Q: A phenylalanine on a loop of the target lies among side chains from the first and third helices of a 69-residue minibinder. The target is L-threonylcarbamoyladenylate synthase from the Microgenomates group.

Target sequence: MEIIKIEGTKPNELEVEKIKSFLDKGKIVVLPTETVYTFATDATNLDALKKIYELKGRDFSKPLHVVVSSIRMAQKYVYITPIAEKLAKRFLPGPLTLVLKKKKGRLPDLLTSNLPTLGIRIPDLPLNKIVSEKLKVPYTTTSANISGEANPYSIEQVLKQLSKEKQTFVDLMVDVGSLPQLKPSTLIDLTQSPPKILREGPISKKDLEKVIGKVI

Starting binder: SSSELDRYVRALIRLAKQEDDPERKVARYIDREIKSPDLRRFFRRQAKGLVRYYRRKRNGEDDDDDDDD

What kind of evidence is there for this complex?

A: All structures and effects on binding are computed, not measured. Each design makes a replacement in the parent sequence, the best binder up to that point.

Q: Binder D65, in the acidic tail, has no steady contact with the target. Does D65Y push predicted affinity up or down?

A: Neither, it seems, so the parent stays. The tyrosine lies against target L187, L198 and R199, and binder L50 gains a backbone hydrogen bond to target D59. These additions bring no evident benefit.

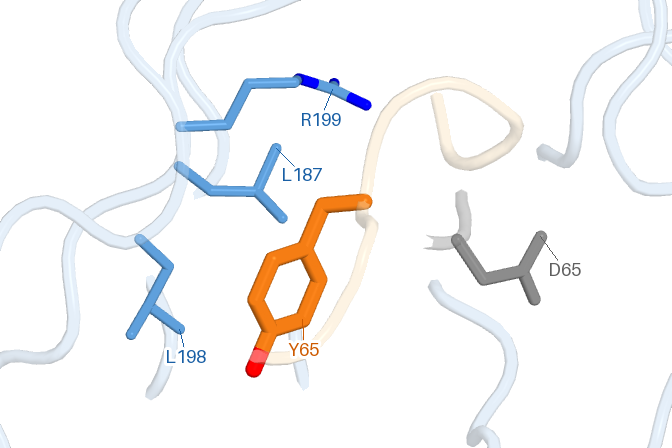
D65Y near target L187, L198 and R199, with the old binder laid onto the new pose, the old side chain gray, the new one orange and target residues blue. These views use one predicted model apiece and draw its polar contacts as dashes; the text counts only contacts that most of the models share.

Q: Binder D6, in helix 1, touches target L46, P108 and D109 and hydrogen-bonds to the backbone of D109 and L110, despite sharing D109's charge. Does D6V strengthen or weaken the modelled complex?

A: It weakens it, and no reliable pose emerges. Valine removes the like charge but cannot make those hydrogen bonds, which probably matter more.

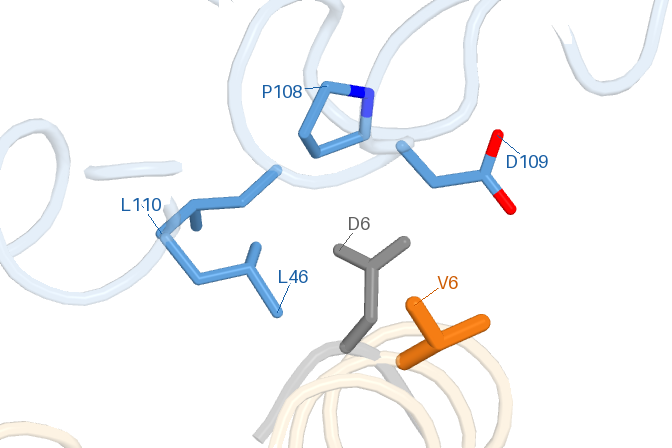
D6V with target L46, P108, D109 and L110.

Q: Does D6L, at that same backbone-bonding aspartate, loosen or tighten the predicted grip?

A: It loosens it, again leaving the placement uncertain. A larger nonpolar group apparently cannot make up for the lost hydrogen bonds, even near target L46.

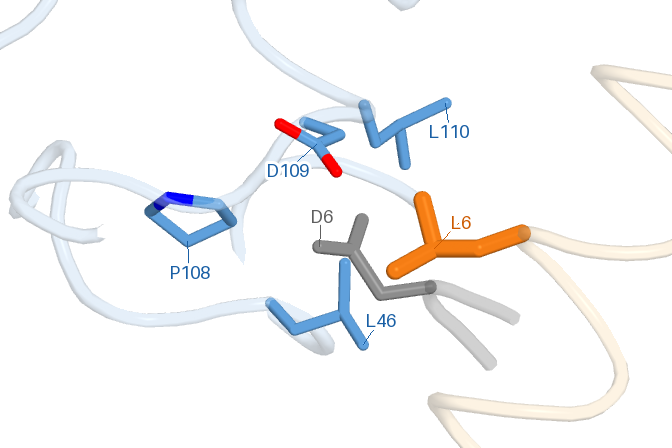
D6L with target L46, P108, D109 and L110.

Q: Binder R10, in helix 1, forms a salt bridge with target D109 and touches N114. Which way does R10P move computed affinity?

A: Down, with no dependable pose. Proline gives up the salt bridge and may also distort the helix, since it lacks a backbone amide hydrogen.

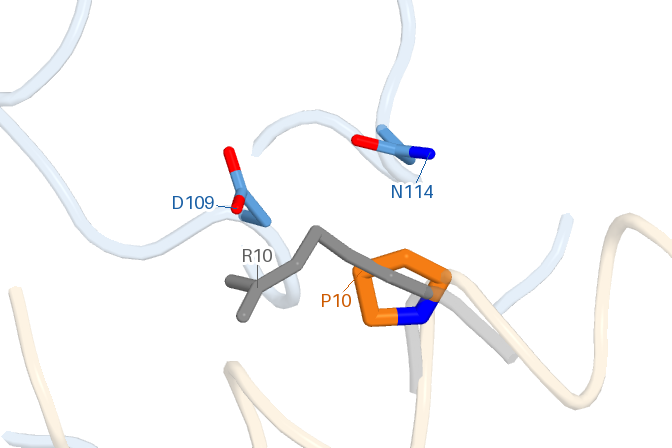
R10P laid onto the earlier design's pose, with target D109 and N114.

Q: Binder F42, in helix 3, rests against target K50, Y53 and E54. Is the modelled complex stronger or weaker with F42L?

A: Weaker, and its arrangement is unclear. Leucine is still hydrophobic, but probably covers this stretch of target helix less well than a broad, flat ring.

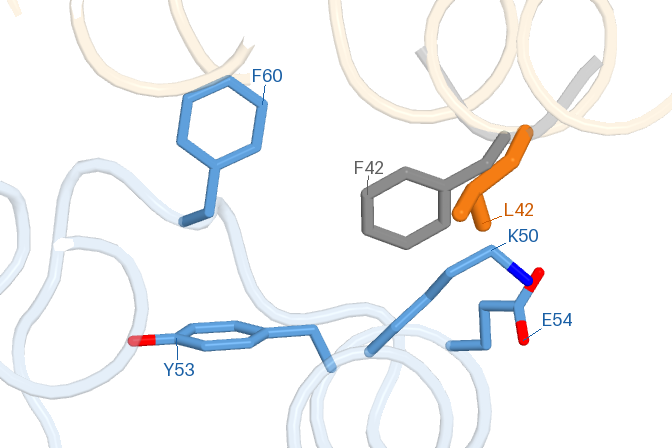
F42L laid onto the earlier design's pose, with target K50, Y53, E54 and F60.

Q: Back at binder R10, beside target D109 and N114, does R10Y weaken or strengthen the expected hold?

A: It weakens it, with no trustworthy pose. Tyrosine fits a helix far more easily than proline, so the loss they share, the positive charge facing D109, is the likelier cause.

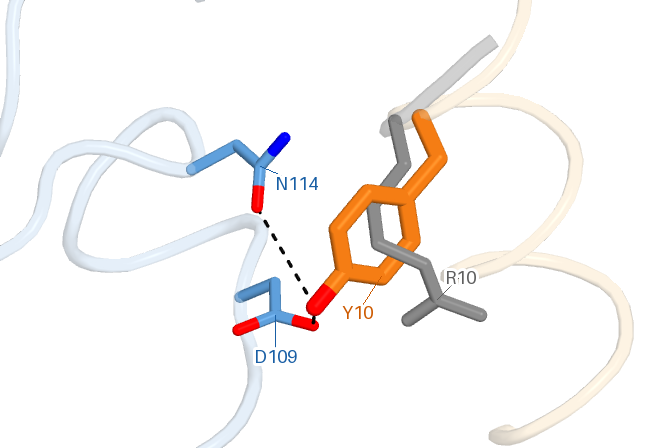
R10Y with target D109 and N114.

Q: Binder L12, in helix 1, touches target F60, the loop phenylalanine. Does L12I raise or lower predicted affinity?

A: It lowers it, and the binder has no clear placement. Isoleucine is the same size but branches nearer the backbone, which may disturb the helix or its fit against the ring.

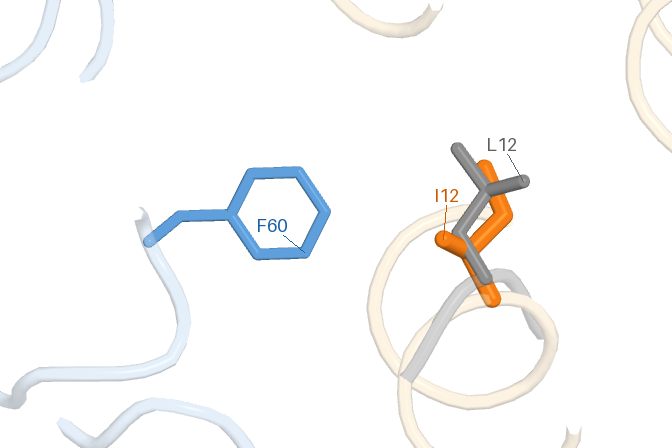
L12I with target F60.

Q: Binder Y53, in helix 3, leans on target S61 and K62. Does Y53H strengthen or weaken the computed complex?

A: It strengthens it, and this becomes the parent sequence. Histidine keeps S61 but leaves K62, while binder L5 loses touch with target L110. A smaller polar ring may suit this polar loop, though lost contacts alone do not explain the gain.

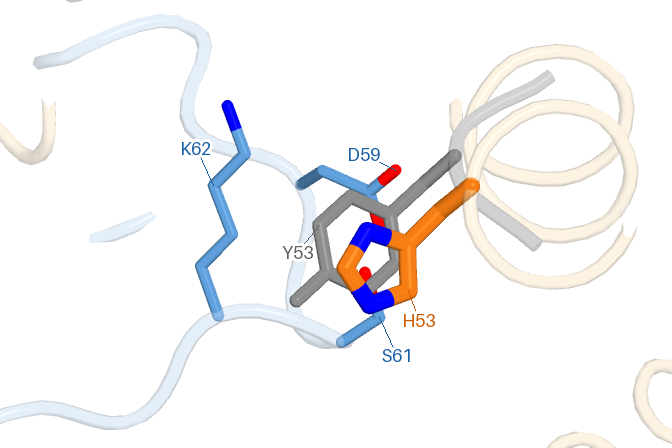
Y53H with target D59, S61 and K62.

Q: Binder V9, in helix 1, sits against target F60 and L110. Is the predicted grip looser or tighter with V9A?

A: Tighter, so V9A joins Y53H in the parent. Alanine touches only F60. Binder L5 regains target L110, F42 reaches F60 and D69 meets P184, although L12 slips off F60. The small, helix-favoring residue may let its neighbors settle more closely.

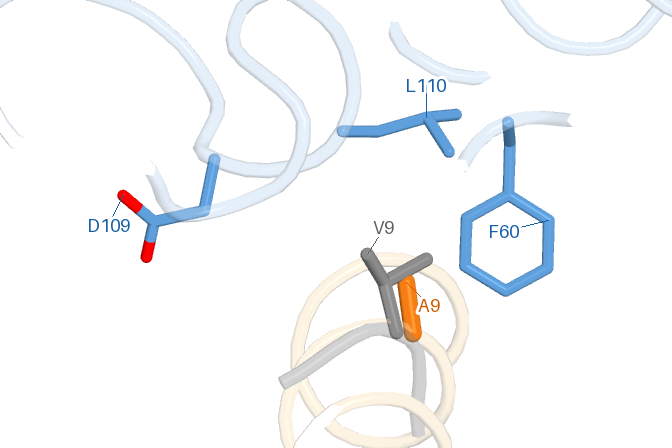
V9A with target F60, D109 and L110.

Q: Binder D6 still bonds to the backbone of target D109 and L110. Does D6E send modelled affinity up or down?

A: Sharply down, with no reliable pose. Glutamate keeps the charge but is a carbon longer. Taken with valine and leucine, this suggests the site needs a hydrogen-bond acceptor at just aspartate's reach.

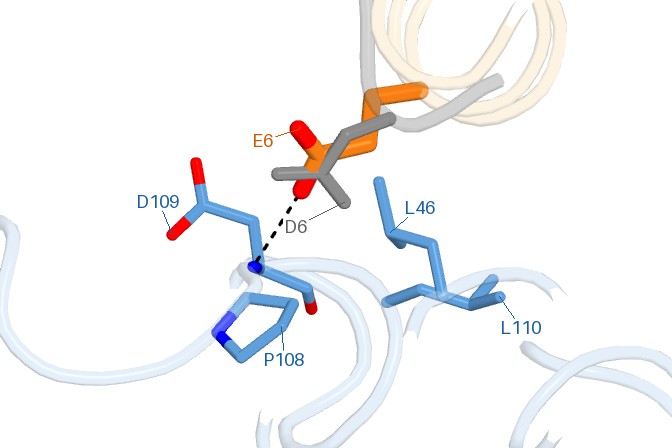
D6E with target L46, P108, D109 and L110.

Q: Binder D69 ends the tail, hydrogen-bonding to target T33, T35 and S185, touching V36 and P184, and pairing with R121. Does D69Y strengthen or weaken the predicted complex?

A: It does neither, and the parent is kept. Tyrosine only grazes target H65 and L187. Binder D63 loses its salt bridge to target K62, and D67 its bonds to S143 and S147, while A9 gains L110. So much change at so little cost suggests the tail contributes little.

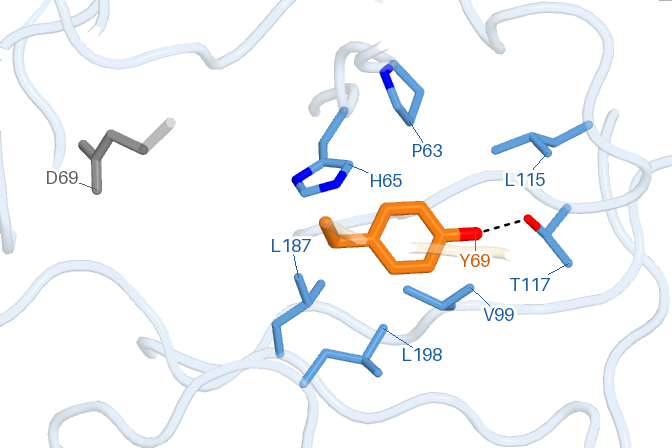
D69Y, with the old binder laid onto the new pose, and target P63, H65, V99, L115, T117, L187 and L198.

Q: Binder I13, in helix 1, contacts target F60, S113 and N114. Does I13S loosen or tighten the computed grip?

A: It loosens it greatly, leaving no convincing pose. Small, polar serine probably strips away hydrophobic cover that F60 needs.

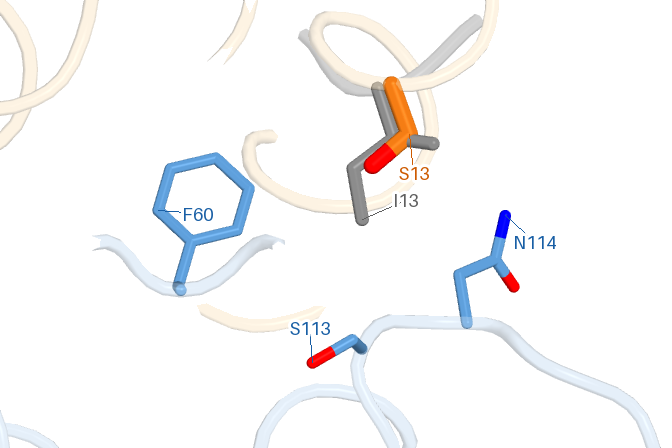
I13S with target F60, S113 and N114.

Q: Binder F43, in helix 3, also meets target F60. Which way does F43H shift expected affinity?

A: Far down, and the pose is uncertain. Histidine is aromatic too, but smaller and more polar, so it likely makes a poor lining for the hydrophobic pocket around F60.

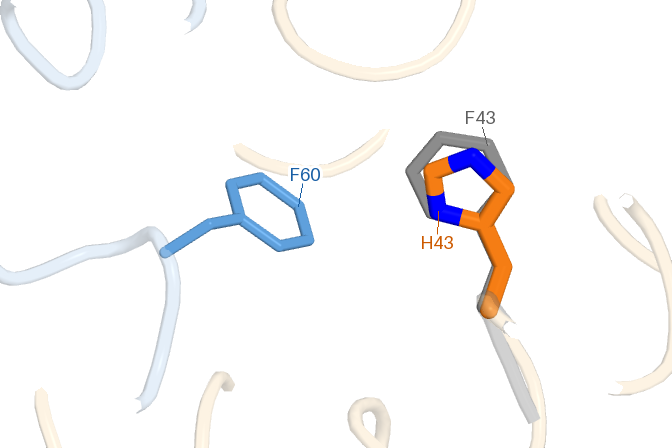
F43H laid onto the earlier design's pose, with target F60.

Q: Binder L50, in helix 3, lies on target F60 and S61. Is the modelled complex stronger or weaker with L50V?

A: Much stronger, and L50V enters the parent sequence. Valine keeps both contacts and adds target D59, while binder L12 returns to F60. The shorter side chain plausibly lets the loop nestle closer without sacrificing a nonpolar surface.

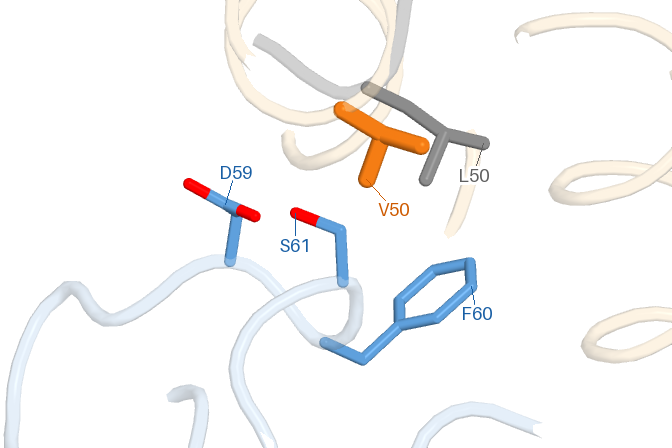
L50V with target D59, F60 and S61.

Q: Binder S3, at the start of helix 1, only brushes target L46. Does S3A weaken or strengthen the predicted hold?

A: The hold is essentially unchanged, as is the parent. Alanine brushes L46 just as lightly, so the position seems peripheral. Far away, binder D69 loses a backbone hydrogen bond to target T141.

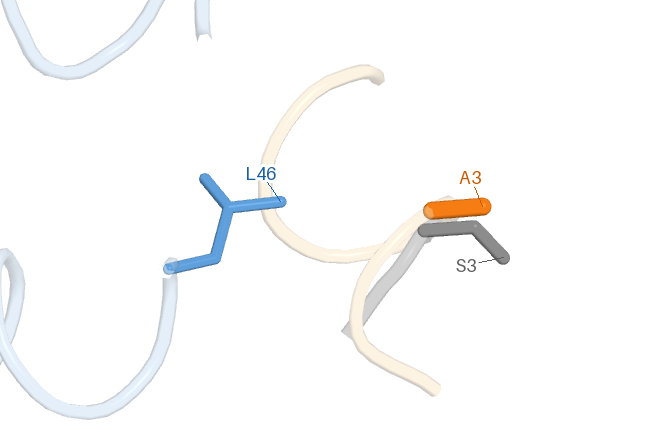
S3A with target L46.

Q: In the current parent, binder D65 forms a salt bridge with target R58. Does D65Y push computed affinity up or down in this setting?

A: In neither direction, it appears, and it is not kept. Tyrosine contacts target P63, V99, L187 and L198 and hydrogen-bonds to T117. Binder D66 takes over R58 from D65 and D67, D68 pairs with target K56, and D69 trades T33 and T141 for S143. The tail seems to swap one arrangement for an equivalent one.

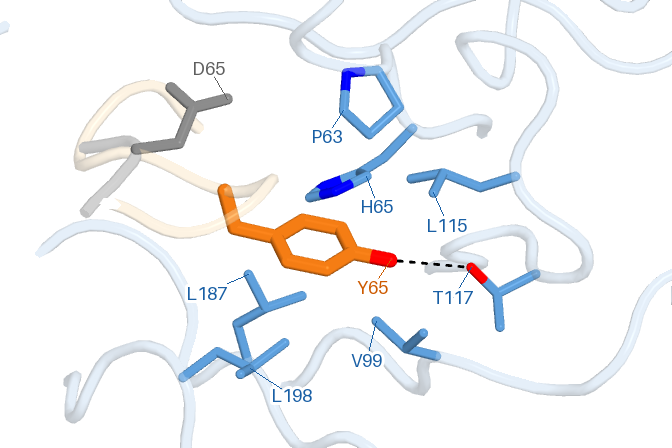
D65Y, with the old binder laid onto the new pose, and target P63, H65, V99, L115, T117, L187 and L198.

Q: Which design is best overall?

A: The one carrying V9A, L50V and Y53H. It is predicted to bind far better than the start, with a confidently modelled interface.

Final binder: SSSELDRYARALIRLAKQEDDPERKVARYIDREIKSPDLRRFFRRQAKGVVRHYRRKRNGEDDDDDDDD

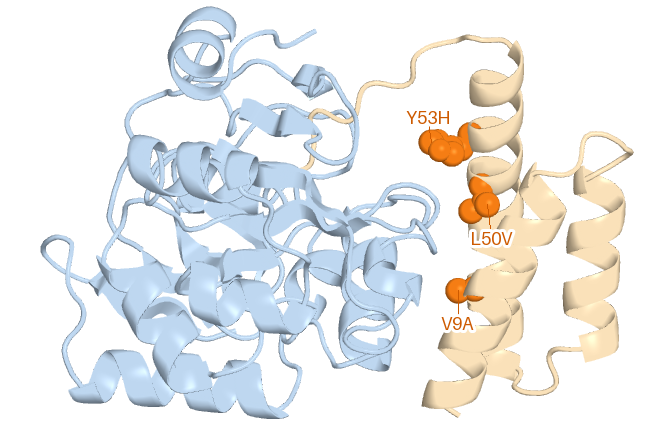
The whole final complex, with the target pale blue, the binder pale orange and side chains that differ from the start as orange spheres.

Q: What does this target want from a binder?

A: The predictions favor a close hydrophobic fit around target F60, supplied by binder A9, L12, I13, F42, F43 and V50, with Q46 hydrogen-bonding to the loop's backbone. They prefer alanine at binder position 9, valine at 50 and histidine at 53, each smaller than the original. Shrinking is no general rule, however: leucine at 42, serine at 13 and histidine at 43 all lower predicted affinity, as does isoleucine at 12.

Beside that pocket, they favor aspartate at binder position 6, for the backbone of target D109 and L110, and arginine at 10, for the charge of D109. Nonpolar or longer side chains at 6, and proline or tyrosine at 10, are best avoided. Binder position 3 tolerates alanine, and the tail tolerates tyrosine at 65 or 69, but none of these improves predicted binding, even where new contacts appear.